Mutating a minibinder against a bacterial cadherin repeat protein

The binder covers a surface of strands, loops and short helices, where acidic side chains lie among threonines and scattered hydrophobic residues. This surface belongs to the target, a cadherin repeat domain-containing protein from Gammaproteobacteria. The minibinder has 78 residues, arranged as an N-terminal loop and two helices.

Target sequence: NVNDSDTVFTQERETFEYAEGTKAGVTLGKVTATDADGENISYSIAKEHNVYAADDVNKARPFYQVDASGNVSLTEAGAAAFTNDYETVANQHTITVTATGTDGSGADTTDTIEVTLKET

Starting binder sequence: NNEYSSESKEERRRRKIRLKIRISIRQTFNAIIVSLQQRIMILKKQGDSPDVKELIHFLMMLIQLLQALEDRILELFQ

Modelled complex:
């Protein structure tokens, strides 16, 4: 069965809400992929699929991060980007998290999930 | 046999392509909206003249319109 090596998310999309003033590193939400073969799964956010300040032309300071367990959080740059603005529109950003099965098998060893982060 | 049908595999492939398109659209809107949000922060530091306040209000309304437009466009790629 060529498809039993698939790494998949249980949902195509997630929305995580977080309070204004949330610190860097605090988990906003967790994404979880599974692999039918029990492969190790790593999580990443592609550089191009993250969020950046307008003056960060080299995309060196992404706003979001994901850890080895799938926990999504703000980086220091993301937490600092929009401080103390009680009269502006609440932040809403969408990123993509990629899960990768690491056994080196062929087709469908990766999957992606669209994650919307909403400041409330 | 535990093989998936070719139609089921094709449906899954189409959904992944649609998700990539949605992500591209969202990334474009993220960049624009962050740029506007940061422009508002700069303007707030420049003072409180009526003209500056009016521009800030317009940019805030523009951000809301862009968020709504983004959602409407993404309905085409569910």
């Amino acid at each position: 069965n060529v498809n039993d090596s698939d790494t998949v998310f249980t949902q195509e999309r997630e929305t995580f809400e977080y309070a204004e003033g949330t610190k860097a590193g605090v988990t906003l939400g967790k994404v979880t992929a599974t692999d039918a073969d029990g492969e190790n799964i790593s999580y990443s956010i592609a550089k191009e699929h993250n969020v950046y300040a307008a003056d960060d032309v080299n995309k060196a300071r992404p706003f979001y991060q994901v850890d080895a367990s799938g926990n999504v959080s703000l980086t220091e740059a993301g937490a600092a980007a929009f401080t103390n603005d009680y009269e502006t529109v609440a932040n809403q950003h969408t990123i993509t998290v990629t899960a990768t099965g690491t056994d080196g098998s062929g087709a469908d060893t990766t999957d992606t999930i669209e994650v919307t982060l909403k400041e409330t | 046999n535990n093989e998936y049908s070719s139609e089921s595999k094709e449906e899954r492939r189409r959904r992944k392509i649609r998700l990539k398109i949605r992500i591209s659209i969202r990334q474009t809107f993220n960049a624009i909206i962050v740029s506007l949000q940061q422009r508002i922060m700069i303007l707030k530091k420049q003072g409180d003249s009526p003209d500056v306040k009016e521009l800030i209000h317009f940019l805030m309304m523009l951000i809301q319109l862009l968020q709504a437009l983004e959602d409407r466009i993404l309905e085409l790629f569910q």

No experiment underlies the structures or binding outcomes described here; all are computed predictions. Each variant is made from the best design so far, called the parent, and replaces it only if predicted to bind better.

Variant 1. Binder Ile40, which grazes target Thr88 from the first helix, is mutated to Tyr: essentially no change in predicted binding. The ring rests against Thr88, but the added contact appears to be worth little.

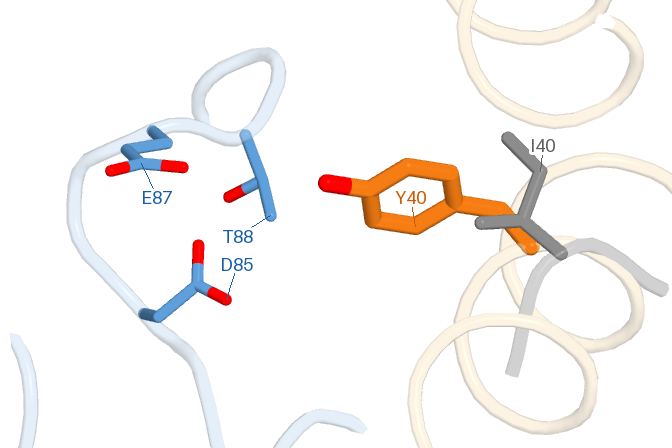
Ile40 to Tyr near target Asp85, Glu87 and Thr88, with the old side chain gray, the new one orange and target residues blue. Dashes in these pictures mark polar contacts in a single prediction; the text counts only contacts that most of the models share.

Variant 2. The binder's loop receives Asn1 to Ser and Asn2 to Arg. The first asparagine has no stable partner, and the second brushes target Asn1. Compared with the parent, this binder shows a gain in predicted affinity, and both mutations are kept. Ser1 only grazes target Gln11, whereas Arg2 lies against target Glu12, forms a salt bridge with Asp111 and hydrogen-bonds to the Phe9 backbone. A positive charge plausibly suits this acidic patch, although neither mutation is tested alone.

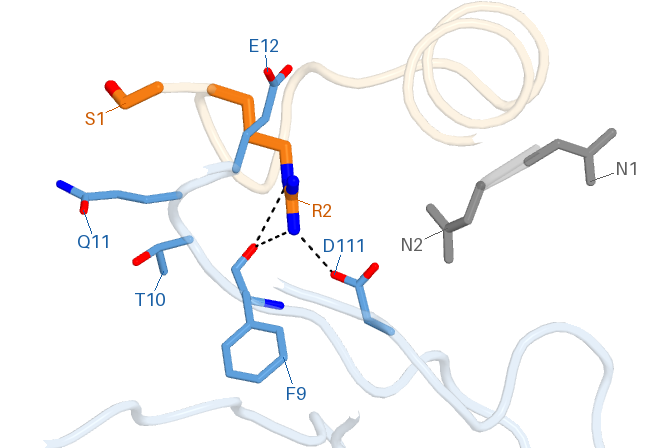
Asn1 to Ser and Asn2 to Arg near target Phe9, Gln11, Glu12 and Asp111, with the old binder overlaid on the new pose.

Variant 3. Lys16 to Glu is paired with Met41 to Ile in the first helix. In the parent, Lys16 skims target Asp108 and Met41 has no persistent contact. The resulting binder roughly matches the parent in modelled binding. Glu16 finds no partner, while Ile41 meets target Phe82. Small gains may offset contacts lost by the binder's loop.

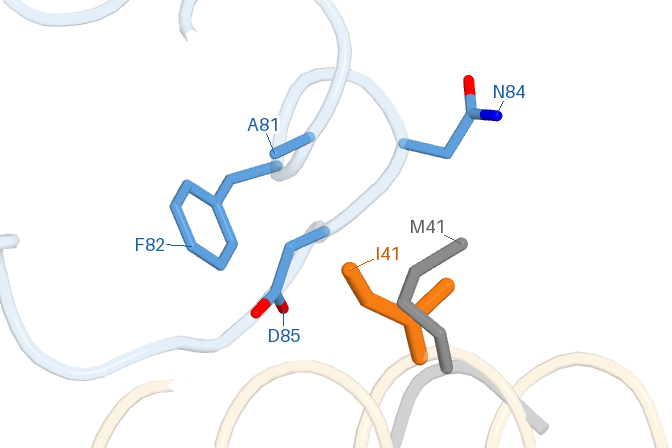
Met41 to Ile beside target Ala81, Phe82, Asn84 and Asp85.

Variant 4. Arg22 to Met accompanies Gln38 to Val. Binder Arg22 forms a salt bridge with target Glu114, close to the like charge of target Arg13; binder Gln38 contacts target Ala53 and hydrogen-bonds to the Ala54 backbone. Computed affinity falls far below the parent's. No reliable bound arrangement emerges. Losing the salt bridge is a possible cause, but valine, a poor helix former, may contribute.

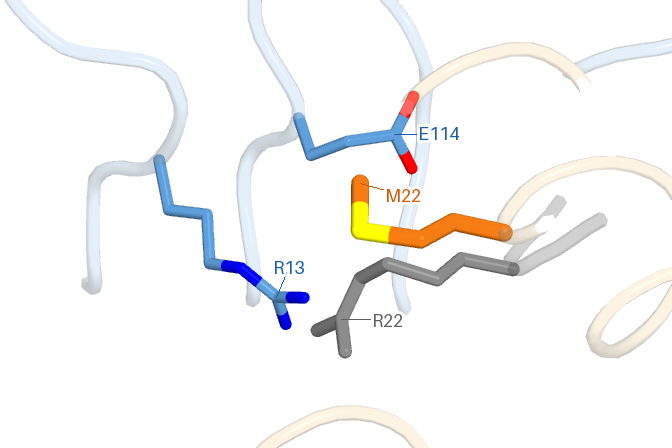
Arg22 to Met with target Arg13 and Glu114.

Variant 5. Binder Lys16, lightly touching target Asp108, becomes Gln. This mutation leaves the predicted grip on the target about the same. Like glutamate before it, glutamine makes no lasting contact, suggesting that position 16 contributes little in this parent.

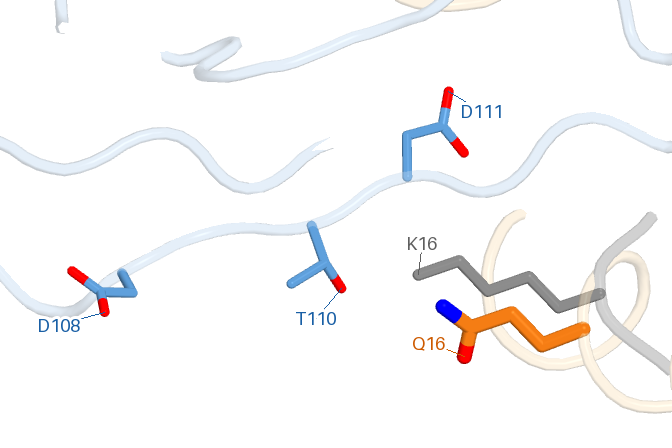
Lys16 to Gln near target Asp108, Thr110 and Asp111.

Variant 6. Binder Arg22, the salt-bridge partner of target Glu114, is mutated to His: a worse binder by prediction. Histidine hydrogen-bonds to Glu114 and leans on target Arg13, while binder Arg2 loses its contacts. A shorter, mostly neutral side chain probably cannot replace the charge pair.

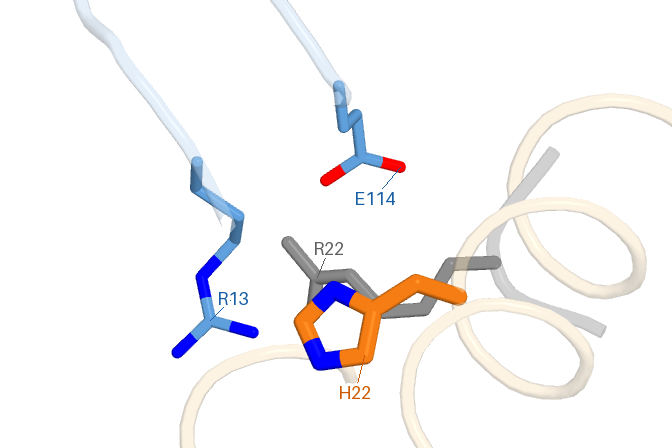
Arg22 to His beside target Arg13 and Glu114.

Variant 7. Gln37 to Met and Gln38 to Glu alter neighbors in the first helix. Gln37 hydrogen-bonds to target Asn91, and Gln38 engages target Ala53 and the Ala54 backbone. Relative to the parent, the variant gains predicted affinity, and both mutations are carried forward. Met37 has no stable contact and Glu38 rests on Ala54, which explains little. Farther away, binder Lys16 gains a hydrogen bond to the backbone of target Thr110, so the helix may sit more favorably.

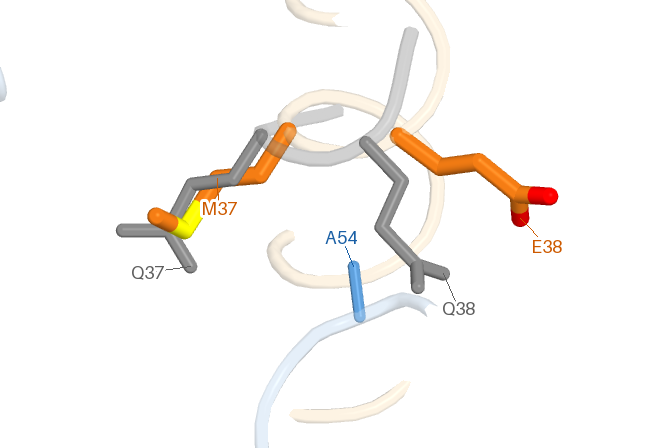
Gln37 to Met and Gln38 to Glu with target Ala54, the old binder overlaid on the new pose.

Variant 8. Lys16 to Arg is combined with Arg18 to Tyr. Binder Lys16 now pairs with target Asp108 and bonds to the Thr110 backbone, while binder Arg18 pairs with target Glu12. This binder is predicted to underperform the parent by a wide margin. It cannot be placed on the target with confidence. Disturbing these salt bridges may be responsible, but the two effects cannot be separated.

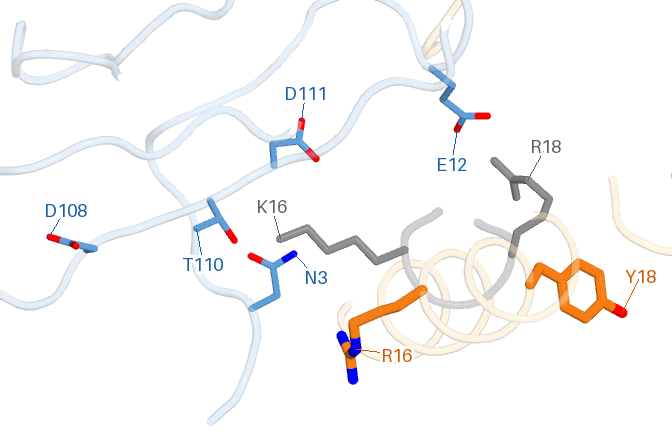
Lys16 to Arg and Arg18 to Tyr with target Glu12, Asp108, Thr110 and Asp111.

Variant 9. Arg12 to Phe replaces a first-helix residue that forms salt bridges with target Asp108 and Asp111 and hydrogen bonds with the Thr7 and Thr110 backbones. In silico, affinity declines sharply from the parent's. The complex is too uncertain to assign contacts. Phenylalanine offers neither charge nor side-chain hydrogen-bond donors, which this acidic site probably requires.

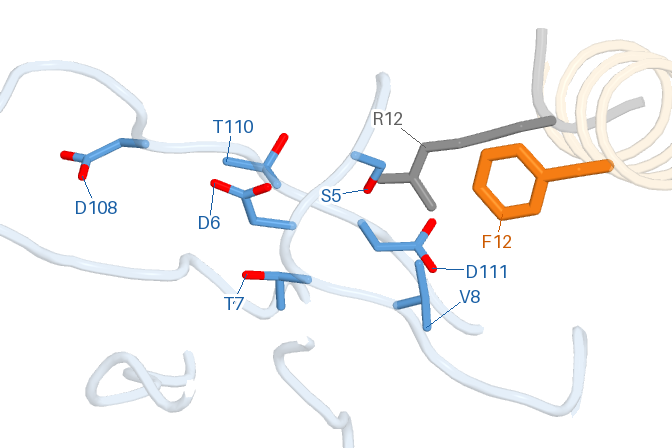
Arg12 to Phe among target Thr7, Asp108, Thr110 and Asp111.

Variant 10. Ser1 to Thr comes with Lys16 to Arg. Binder Ser1 has no steady partner, while Lys16 holds target Asp108 and Thr110. Grafting the pair onto the parent loosens its modelled grip. Thr1 remains free, and Arg16 turns to target Asp111 and the Thr7 backbone. Binder Arg12 loses its bonds to Asp108 and Thr110, suggesting that the arginines compete for one site.

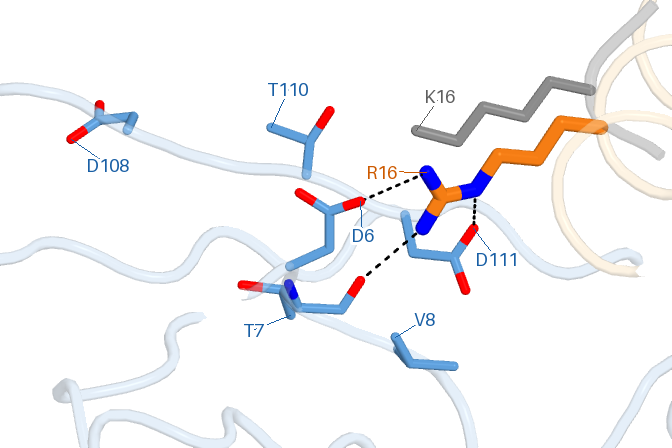
Lys16 to Arg near target Thr7, Asp108, Thr110 and Asp111.

Variant 11. Binder Gln27, hydrogen-bonded to the backbone of target Glu48, becomes Arg, and binder Glu38, resting on target Ala54, becomes Asp: no appreciable change in predicted binding. Arg27 lies along target Glu48 and His49, and Asp38 just reaches Ala54 and Asp55. One set of modest contacts seems to replace another.

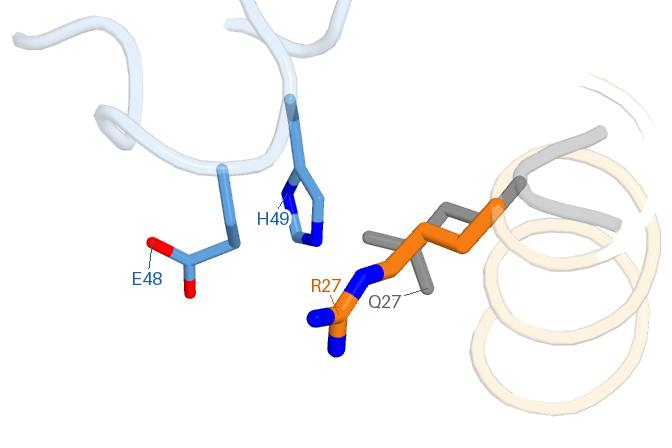
Gln27 to Arg beside target Glu48 and His49.

Variant 12. The mutations are Arg12 to Gln and Arg18 to His. Binder Arg12 engages target Thr7, Asp108, Thr110 and Asp111, and binder Arg18 pairs with target Glu12. Against the parent, this variant shows a large loss of computed affinity. Neither new residue holds a contact, the binder shifts, and its Arg15 and Lys16 lose their salt bridges. These basic residues appear to work as a group.

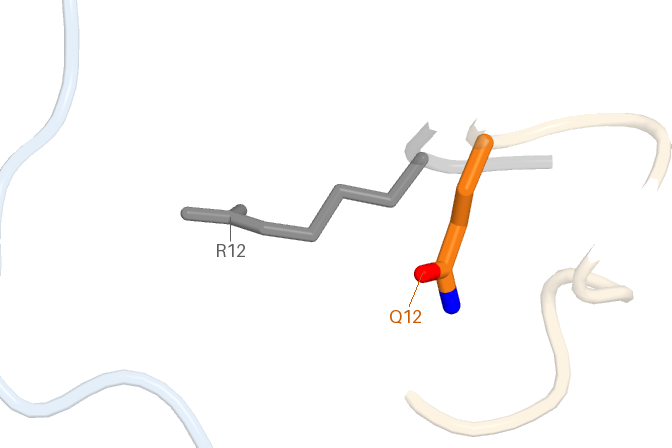
Arg12 to Gln, with the old binder overlaid on the new pose and no target residue near enough to draw.

Variant 13. Tyr4 to Leu changes a binder loop residue that only brushes target Thr34. The variant outperforms the parent in predicted binding and takes its place. Leu4 nestles against target Val8, Gln11 and Glu12. Binder residues 4 and 2 form backbone-to-backbone hydrogen bonds with target Thr10 and Glu12, respectively, and binder Ser1 bonds to the backbone of target Arg13. The smaller side chain probably lets the loop lie alongside the target like an added strand.

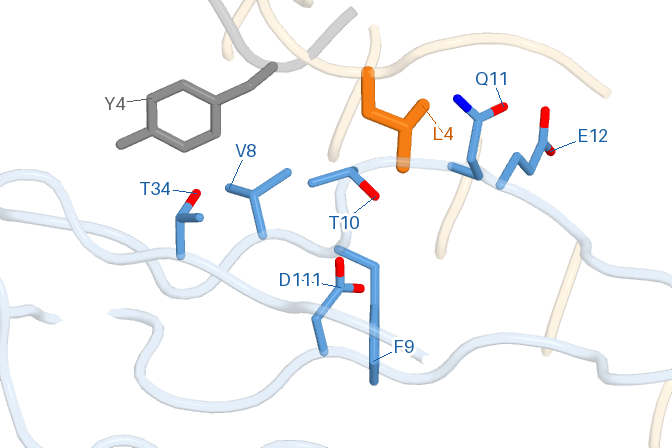
Tyr4 to Leu with target Val8, Thr10, Gln11, Glu12 and Thr34.

Variant 14. Arg22 to His is made in the new parent, where the arginine still pairs with target Glu114 near target Arg13. Modelled affinity drops far below the parent's. No dependable complex is found, so the rearranged loop apparently cannot make up for the missing charge.

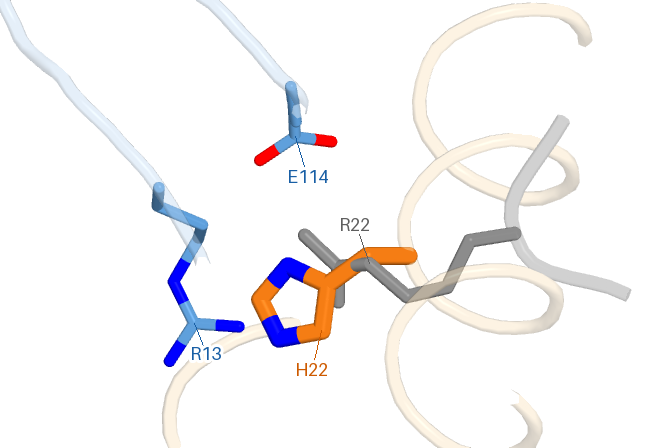
Arg22 to His near target Arg13 and Glu114.

Variant 15. Leu4 to Phe is joined by Arg12 to Gln. Binder Leu4 sits against target Val8, Gln11 and Glu12, while binder Arg12 now bridges target Asp6, Asp108 and Asp111. Together the mutations greatly weaken the predicted grip. Neither replacement keeps a stable contact, the binder moves, and its loop loses backbone hydrogen bonds. Both may contribute, since an aromatic residue at position 4 and replacements of Arg12 have each appeared in poorer designs.

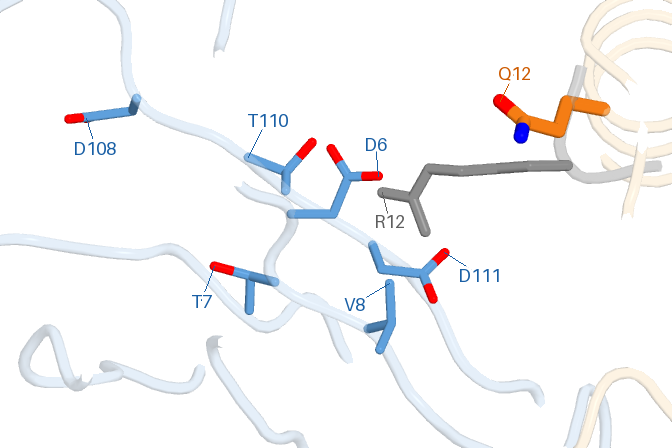
Arg12 to Gln with target Asp6, Thr7, Asp108, Thr110 and Asp111.

Variant 16. Binder Arg2, joined to target Glu12 by a salt bridge and a backbone hydrogen bond, is mutated to Tyr: a far worse predicted binder. Tyrosine touches Glu12 but makes neither bond. Binder Ser1 also releases target Arg13, and binder Arg12 loses its salt bridge to target Asp108. The charge at position 2 likely helps pin the loop.

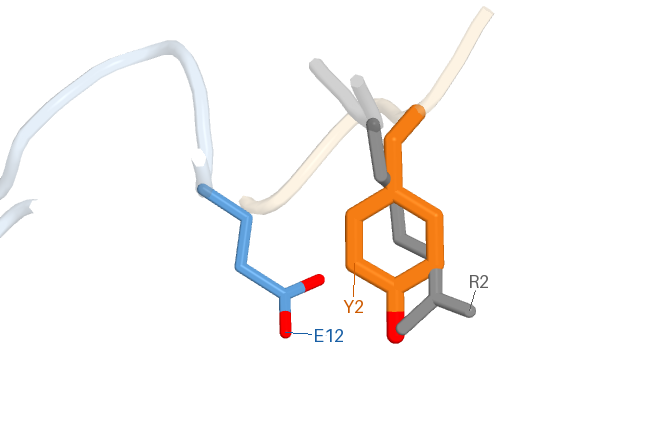
Arg2 to Tyr beside target Glu12.

Variant 17. Lys44 to Arg alters a residue late in the first helix that skims target Asp85 and Thr88. Compared with the parent, this binder gains computed affinity, and the mutation is kept. Arg44 makes only glancing contact with target Tyr86, so the contacts do not explain the gain.

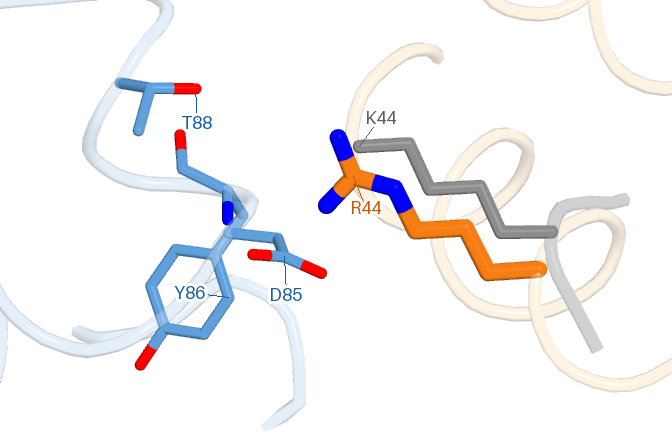
Lys44 to Arg near target Asp85, Tyr86 and Thr88.

Variant 18. Leu19 to Asn replaces a first-helix side chain packed against target Thr112 and Glu114. The variant underperforms the parent in modelled binding. Asn19 scarcely reaches Thr112, and contacts rearrange around binder Ser1, Leu4 and Arg12. The polar amide probably covers this strand surface less well than leucine does.

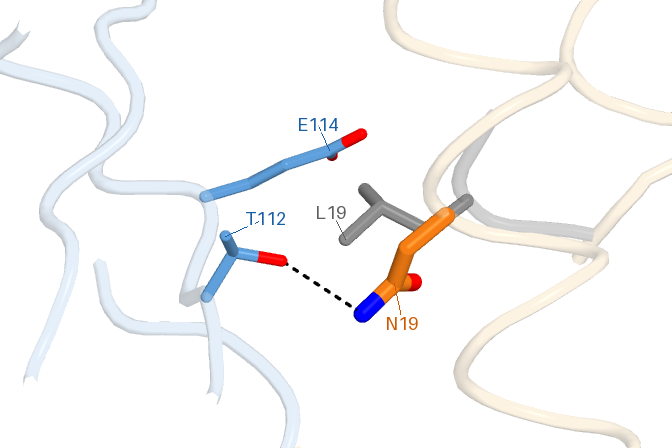
Leu19 to Asn beside target Thr112 and Glu114.

Variant 19. Arg22 to His is introduced into the parent carrying Arg44, where Arg22 retains its salt bridge to target Glu114. Predicted affinity declines steeply relative to the parent. No trustworthy placement results, again consistent with a need for that charge pair.

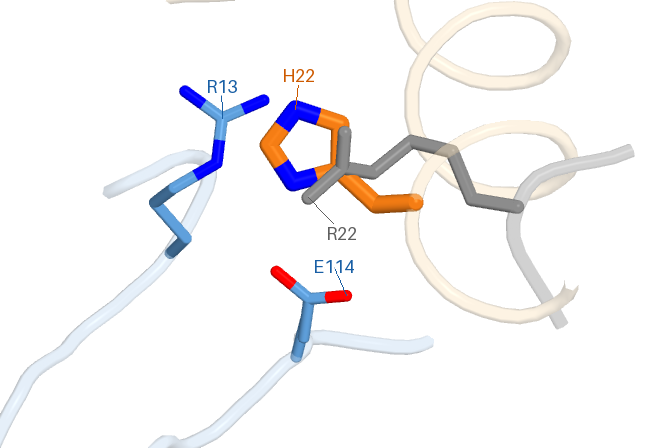
Arg22 to His with target Arg13 and Glu114.

The best design is variant 17, which carries Asn1 to Ser, Asn2 to Arg, Tyr4 to Leu, Gln37 to Met, Gln38 to Glu and Lys44 to Arg. It is predicted to bind far better than the starting design, with a confidently modelled interface.

Final binder sequence: SRELSSESKEERRRRKIRLKIRISIRQTFNAIIVSLMERIMILRKQGDSPDVKELIHFLMMLIQLLQALEDRILELFQ

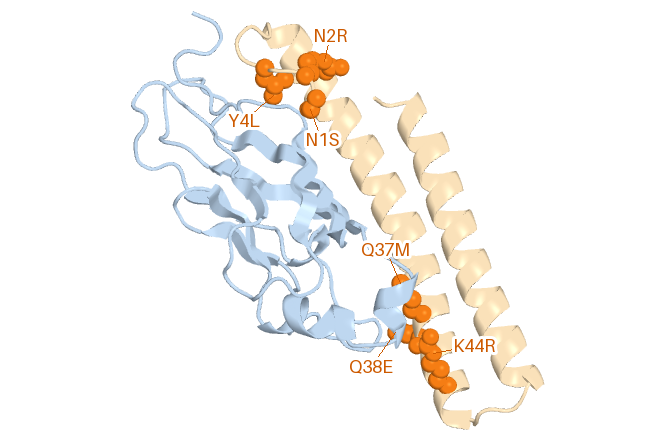
The final complex, with the target pale blue, the binder pale orange and side chains that differ from the start as orange spheres.

The predictions favor a binder that faces this target's acidic residues with long, positively charged side chains. Binder Arg12 reaches target Asp6, Asp108 and Asp111, supported by binder Arg15 and Lys16, while binder Arg18 pairs with target Glu12. Binder Arg22 and Arg26 pair with target Glu114, and arginine is preferred at position 22 despite the nearby target Arg13. In the binder's loop, Arg2 and the aliphatic Leu4 favor backbone pairing with the target, and leucine suits position 19 against target Thr112.

Binder positions 27, 38, 40 and 41 tolerate some substitutions. Met37 with Glu38, and Arg44, are favored for reasons that remain unclear. The predictions argue against aromatic residues at positions 2, 4 and 12, a small polar residue at 19, probably arginine at 16, and above all the loss of positive charge at 2, 12 or 22.